Substitutions in a minibinder against a Sphingomonas VapC family toxin

The target was a type II toxin-antitoxin system VapC family toxin from Sphingomonas.

Target sequence: MTILIDASAFVAIVRREPGCMQLAIAIDADPDRLTSSIALLKAARALGRPPAKGIAKRMVEAVRYCTALDILIVPFDAVESREATRVHDRYGKGAGHPARLNMGNGFTHACAKTHEARLLYKGDDFIHTDLG

Starting binder sequence: SDDDDAEDRKAVFEALERFADTFEKVAKKAAKQGRDLTKAETKKLVEKLLEKKGIEFTERQKEKAASAAFQVIQLLILKFRHEMAQ

Predicted structure:
Amino acid sequence: MTILIDASAFVAIVRREPGCMQLAIAIDADPDRLTSSIALLKAARALGRPPAKGIAKRMVEAVRYCTALDILIVPFDAVESREATRVHDRYGKGAGHPARLNMGNGFTHACAKTHEARLLYKGDDFIHTDLG
Amino acid sequence: SDDDDAEDRKAVFEALERFADTFEKVAKKAAKQGRDLTKAETKKLVEKLLEKKGIEFTERQKEKAASAAFQVIQLLILKFRHEMAQ
Repeated sequence: MTILIDASAFVAIVRREPGCMQLAIAIDADPDRLTSSIALLKAARALGRPPAKGIAKRMVEAVRYCTALDILIVPFDAVESREATRVHDRYGKGAGHPARLNMGNGFTHACAKTHEARLLYKGDDFIHTDLG
Repeated sequence: SDDDDAEDRKAVFEALERFADTFEKVAKKAAKQGRDLTKAETKKLVEKLLEKKGIEFTERQKEKAASAAFQVIQLLILKFRHEMAQ
């Protein structure tokens, strides 16, 4: 099984949101672990306090964390761009669909689709999509 | 099997919930010292906490708990490093 980890899962663990240990266990249970570069940037931005100073350093540490946990950071290539277009048309804010994905969530969703991955997330952002 | 995995996940979840405050303290200390915990150090910590709380795990459950704990602790170290860099 392949799992793609959204930023919301990392943030939930760090902030000890209700159910966060279930997310940690779910990540651990799947040996084929991915995240998107967009999701990782969102997580790195969320892990610090304002102002968002030192984002480059936060990304270095986030990449190091992924290496330590055998989480592959998948590239966003032309294949993902084409899928992100389909995701935007179906689930984007202008599509008339209840999912109302913003651009970042659309990119994350597209990366999961191109890698045939399940999406691990916390909250309601993906619940109305075919990966929710 | 799926049933064994579900029982392991439930047992590990309950233990990690009880250990969460300790994980935070350990991660904060490691961040202040400019270091990480290794997987081996994390496993020793989990085993010590299990013993202290009187929780008997199989070796399989211990490995799952240690592996999930390592993930949590490494993320917490990342967080505390960001906070200290301000």

All structures and outcomes here are model predictions, and experiments might show something different.

The first round made V72Y in the binder's third helix, and predicted affinity was lower. Val72 had rested against the target's Ile13 and Met21, whereas the tyrosine variant could not be placed on the target with confidence. A long, polar-tipped ring was probably too much for a space that suited a small branched side chain.

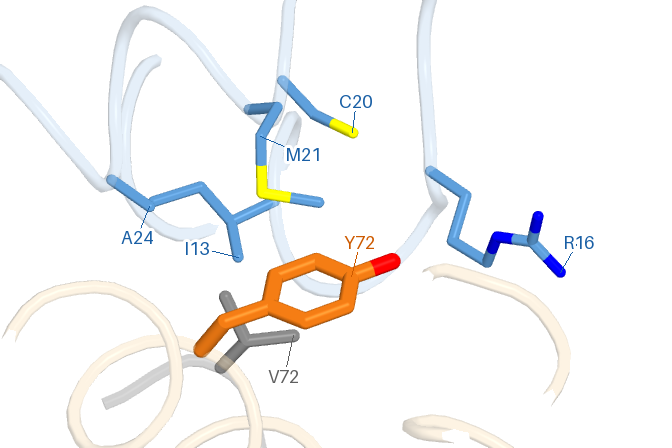
V72Y, with the old side chain in gray, the new one in orange, and target residues including Ile13 and Met21 in blue. Each close-up shows one of several predicted models, with close polar atoms joined by dashes; the description keeps to bonds found in a majority of the models.

Q86R, at the binder's C-terminus, scored level with the incumbent, which was still the starting design. Gln86 had only grazed the target's Arg49, Pro51, Lys53 and Arg58. Arginine settled against Arg49, and binder Lys79 gained a hydrogen bond to the backbone of target Val14, but these brought no net benefit.

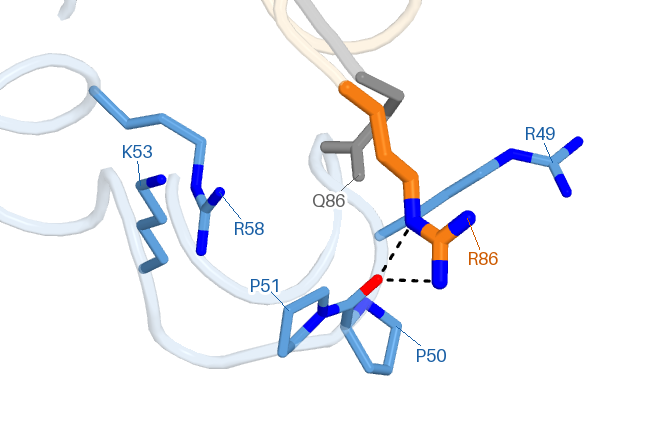
Q86R near the target's Arg49, Pro51, Lys53 and Arg58.

D36A left predicted affinity essentially unchanged. Neither the aspartate nor the alanine in this binder loop made lasting contact with the target, so there was presumably little to lose. A new contact elsewhere, between binder Phe13 and target Ile25, made no evident difference.

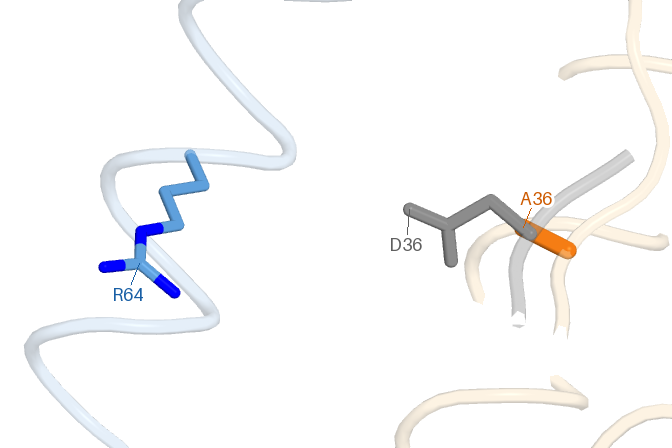
D36A and the target's Arg64.

L75F was predicted to destabilize the complex severely. Leu75, in the third helix, had nestled among the target's Phe10, Ile13, Val14 and Tyr65, and with phenylalanine no reliable binding arrangement emerged. Both side chains are hydrophobic, so the likely problem was shape, with a rigid ring unable to fit where leucine did.

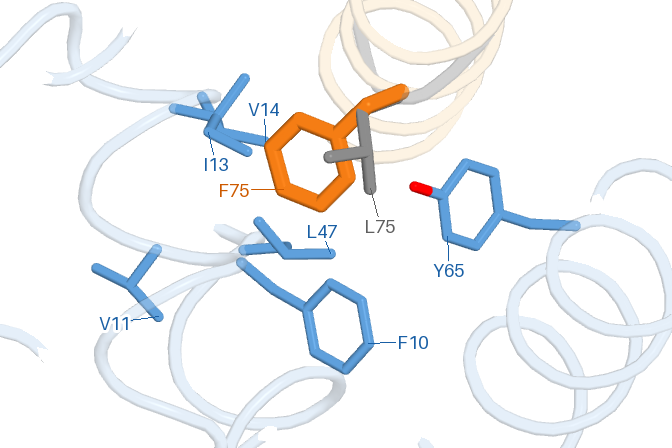
L75F, laid onto the earlier design's pose, among the target's Phe10, Ile13, Val14 and Tyr65.

With E24K in the first helix, predicted affinity was far lower. Binder Glu24 had formed a salt bridge with Arg16 in a target loop, and the lysine variant's position on the target was uncertain. Reversing the charge would both break that bridge and bring two positive groups together, which plausibly accounts for the large penalty.

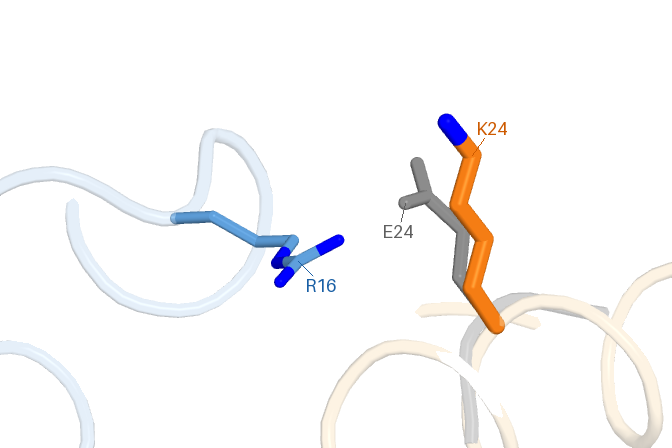
E24K beside the target's Arg16.

The double substitution F13W/L16A scored far below the incumbent. In the first helix, Phe13 had lain against the target's Met21 and Gln22, and Leu16 against its Met21 and Ile25. The variant gave no trustworthy complex. Crowding by tryptophan or lost hydrophobic cover at position 16 could each have been responsible, and this round did not separate them.

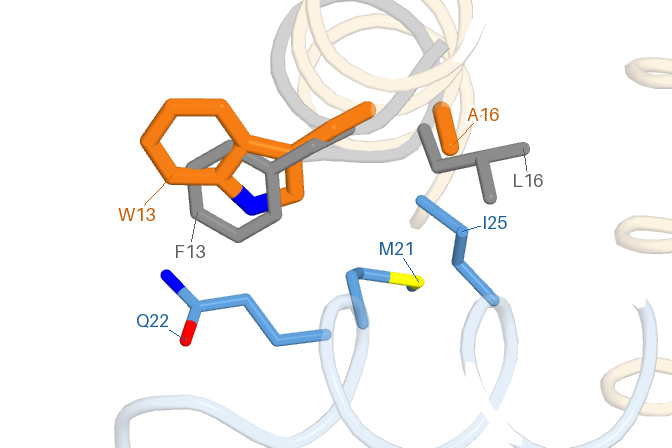
F13W/L16A facing the target's Met21, Gln22 and Ile25.

Q86W made no appreciable difference to predicted affinity. Tryptophan exchanged the glutamine's glancing contacts for an equally faint one with target Lys57, apparently finding nowhere to bury its ring. Binder Phe13 again reached target Ile25, and binder Lys79 the backbone of target Val14, without shifting the outcome.

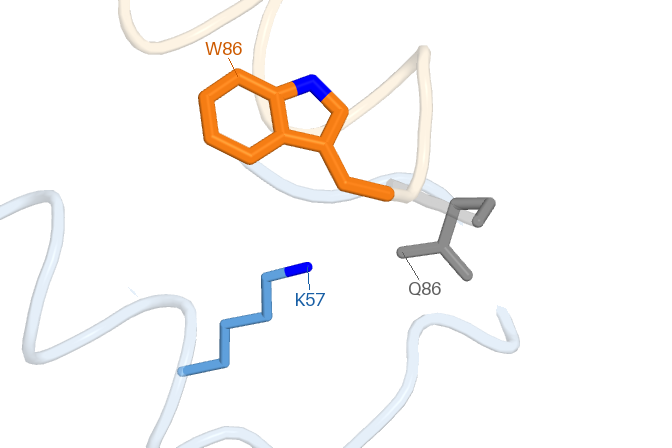
Q86W near the target's Lys57, with the old binder laid onto the new pose.

S67G was predicted to stabilize the complex greatly, and the variant became the incumbent. Ser67, in the third helix, had hydrogen-bonded to target Asp28, which glycine only brushed. Meanwhile, neighboring binder Ala68 gained contact with target Ala24. Removing the side chain may have let the helices sit closer, a fit worth more than the hydrogen bond despite glycine's usual cost to helix stability.

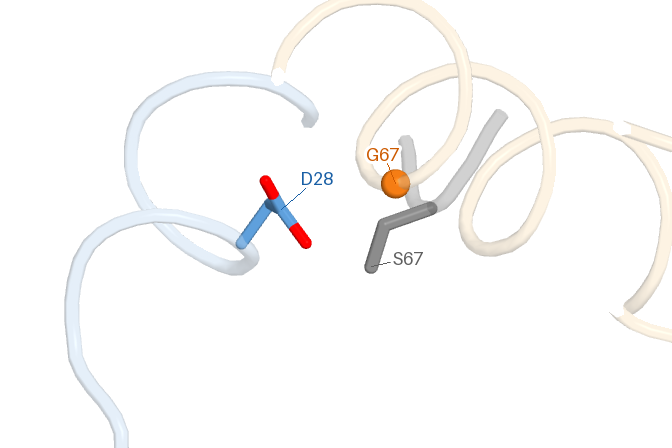
S67G opposite the target's Asp28.

On this new background, V12A gave lower predicted affinity. Val12, in the first helix, had leaned on target Ile25, and alanine no longer kept up any contact with the target. The loss of valine's two methyl groups probably left that hydrophobic side chain less well covered.

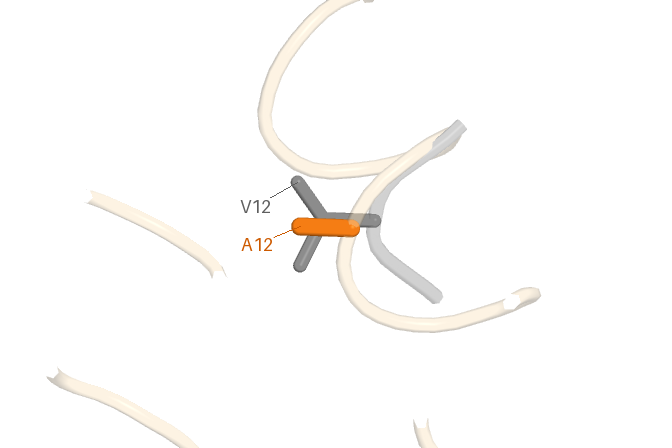
V12A, with the old binder laid onto the new pose and no target residue near enough to draw.

L16K scored far below the incumbent. Binder Leu16 had covered the target's Met21 and Ile25, and the lysine variant could not be docked convincingly. Burying a charge against these nonpolar side chains would be costly. Together with the earlier variant containing L16A, this suggested that the position needed a substantial hydrophobic residue.

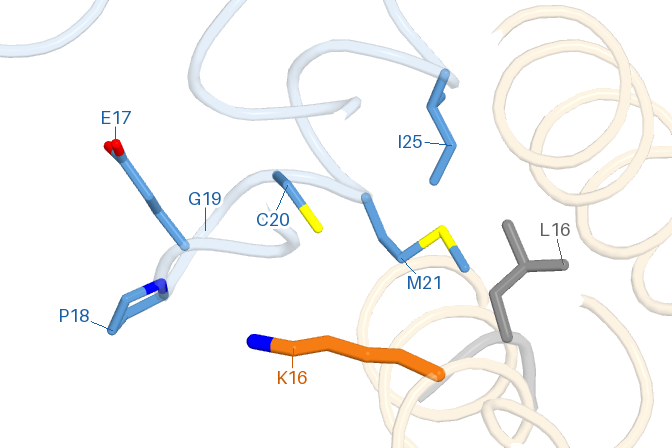
L16K near the target's Met21 and Ile25 and the stretch from its Glu17 to Cys20.

Predicted affinity held steady with D36T. Like the aspartate, and the alanine tried before, threonine formed no persistent interaction with the target. This loop position seemed to contribute little, and the aspartate stayed.

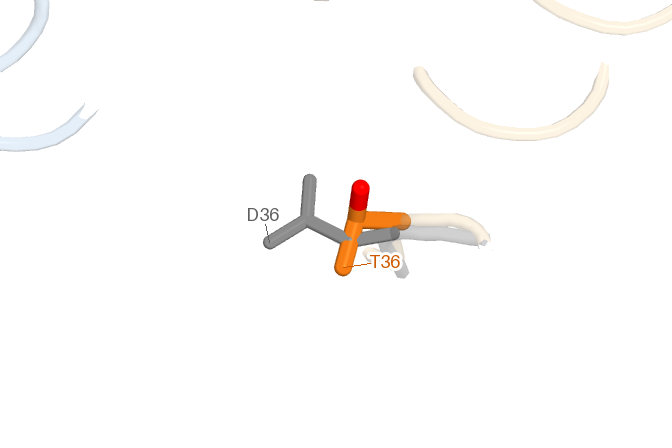
D36T, with no target residue close enough to be shown.

H82W, late in the third helix, scored about the same as the incumbent. His82 had touched the target's Leu47 and Arg58. Tryptophan kept these contacts, spread onto Ala43, Ala44 and Ala62, and hydrogen-bonded to the Arg58 backbone. However, binder Leu78 lost its contact with target Leu47, so the larger ring may have gained ground partly at its neighbor's expense.

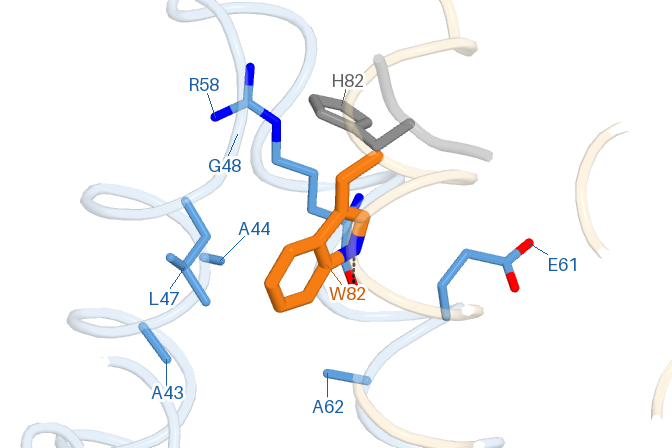
H82W among the target's Ala43, Ala44, Leu47, Arg58 and Ala62.

L75G was predicted to destabilize the complex. Where leucine had engaged the target's Phe10, Ile13, Val14 and Tyr65, glycine merely skimmed Val14 and Tyr65. Binder Val72 also lost target Ile13 and binder Leu78 lost target Leu47, although binder Gln71 picked up target Ala24. The pocket seemed to need filling to the right degree, with glycine too small and phenylalanine, more damagingly, too bulky.

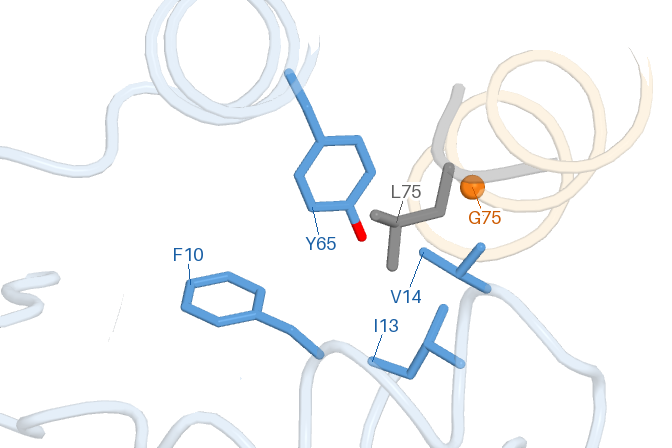
L75G facing the target's Phe10, Ile13, Val14 and Tyr65.

Predicted affinity was higher with D5E/H82I, and both substitutions were carried forward. Position 5, in the first helix, stayed clear of the target with either acidic residue. Ile82 retained histidine's contacts with the target's Leu47 and Arg58, and binder Gln86 gained one with target Gly48. An aliphatic side chain may suit Leu47 and the stem of Arg58, while glutamate generally favors helices more than aspartate does. Neither substitution was tried alone, so the gain belonged to the pair.

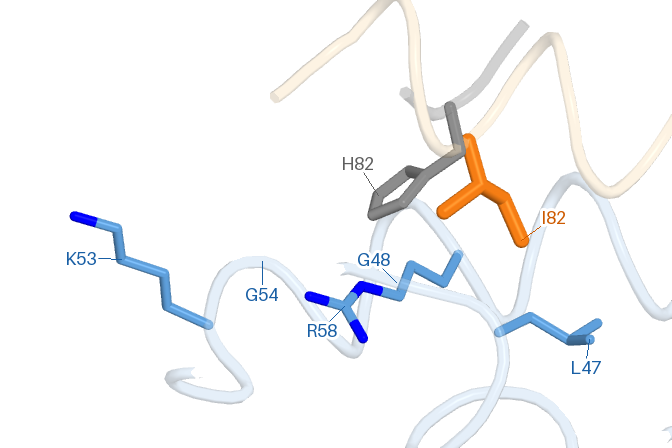
H82I, from the D5E/H82I pair, beside the target's Leu47, Gly48 and Arg58.

F13A scored above the incumbent and replaced it. Phe13 had contacted the target's Gly19, Met21 and Gln22, and alanine still reached the latter two. Binder Ala20 now met target Arg16 and binder Lys64 met target Ile25, while binder Leu16 lost target Ile25 and binder Gln71 lost target Leu69. This redistribution suggested that removing the ring let the binder settle differently. A preference for less bulk here would also fit the earlier result with F13W/L16A.

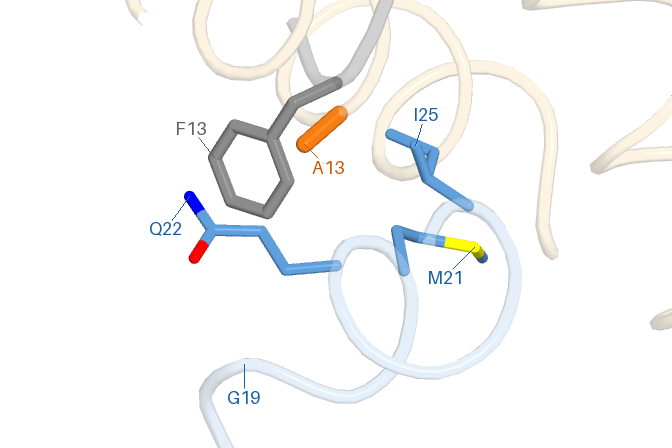
F13A opposite the target's Gly19, Met21, Gln22 and Ile25.

D21S/K39M had no clear effect on predicted affinity and was not kept. Serine gave up the salt bridge between binder Asp21 and target Arg16, retaining only a faint contact. Position 39, in the second helix, did not engage the target as either lysine or methionine. Binder Glu83 gained a backbone hydrogen bond with target Arg49, and binder Ala13 lost target Met21. The Asp21 bridge looked dispensable, perhaps because binder Glu24 remained, though compensation by K39M could not be excluded.

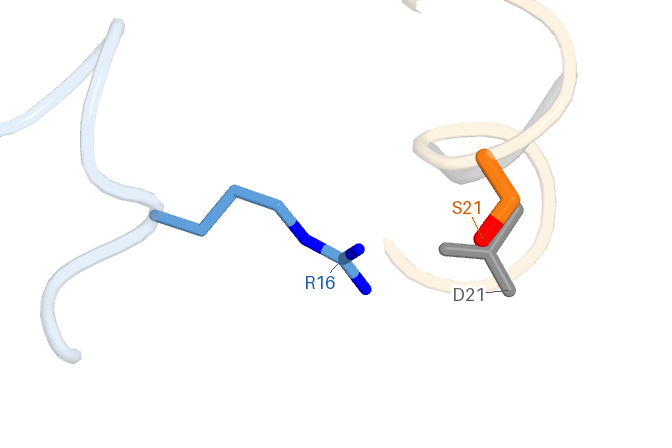
D21S, from the D21S/K39M pair, next to the target's Arg16.

L78F, in the third helix, scored on a par with the incumbent. Phenylalanine preserved leucine's contacts with the target's Leu47, Glu61, Ala62 and Tyr65 and added Ala44, while binder Ile82 gained the target's Gly48 and Glu61. This site evidently had room for a ring, but the extra contacts brought no predicted advantage, and leucine stayed.

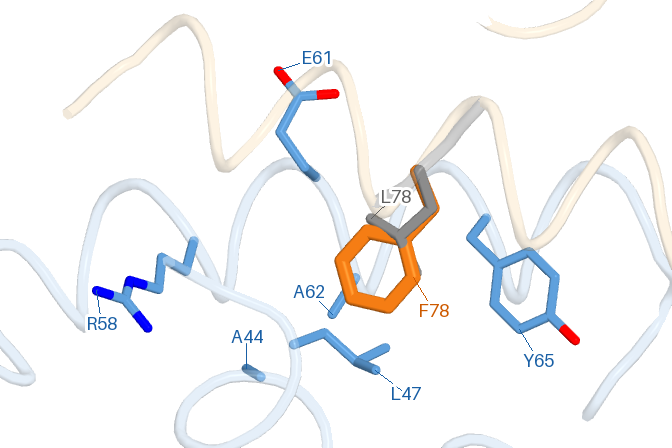
L78F among the target's Ala44, Leu47, Glu61, Ala62 and Tyr65.

The best design overall carried D5E/F13A/S67G/H82I. It scored far above the starting design, and its interface was predicted with confidence.

Final binder sequence: SDDDEAEDRKAVAEALERFADTFEKVAKKAAKQGRDLTKAETKKLVEKLLEKKGIEFTERQKEKAAGAAFQVIQLLILKFRIEMAQ

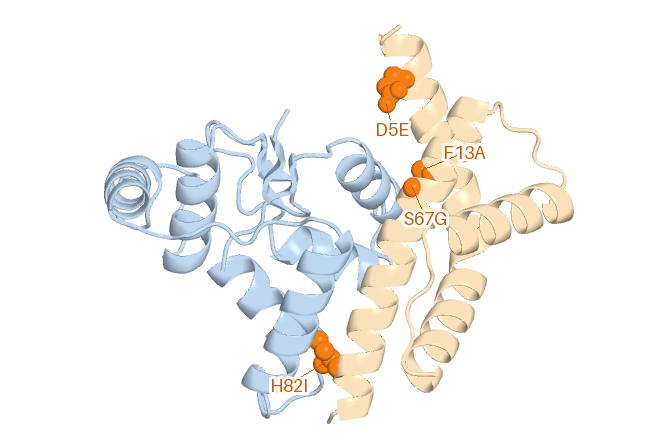
The whole final complex, with the target in pale blue, the binder in pale orange, and side chains that differ from the start as orange spheres.

For this target, the predictions favored closely fitted, mostly aliphatic side chains on the binder's first and third helices. Leu75 suited the pocket formed by the target's Phe10, Ile13, Val14 and Tyr65, with a small branched Val72 beside target Ile13. Binder Val12 and Leu16 provided hydrophobic cover for the target's Ile25 and Met21. Farther along, Leu78 and Ile82 met the surface around target Leu47, where larger aromatic residues were tolerated without gain. Small residues were preferred at two places, glycine at 67 near target Asp28 and alanine at 13 against the target's Met21 and Gln22.

Among charged positions, the predictions favored an acid at binder position 24 to pair with target Arg16, while Asp21 appeared less important. Binder Arg81 formed a salt bridge with target Glu61 but was never varied. Positions 36 and 86 were indifferent to the substitutions tried, although in the final model binder Asp36 paired with target Arg64 and binder Gln86 hydrogen-bonded to the backbone of target Arg49. The predictions argued against aromatic rings at binder positions 72 and 75, trimming the side chains at 12 and 75, and placing positive charge at 16 or 24.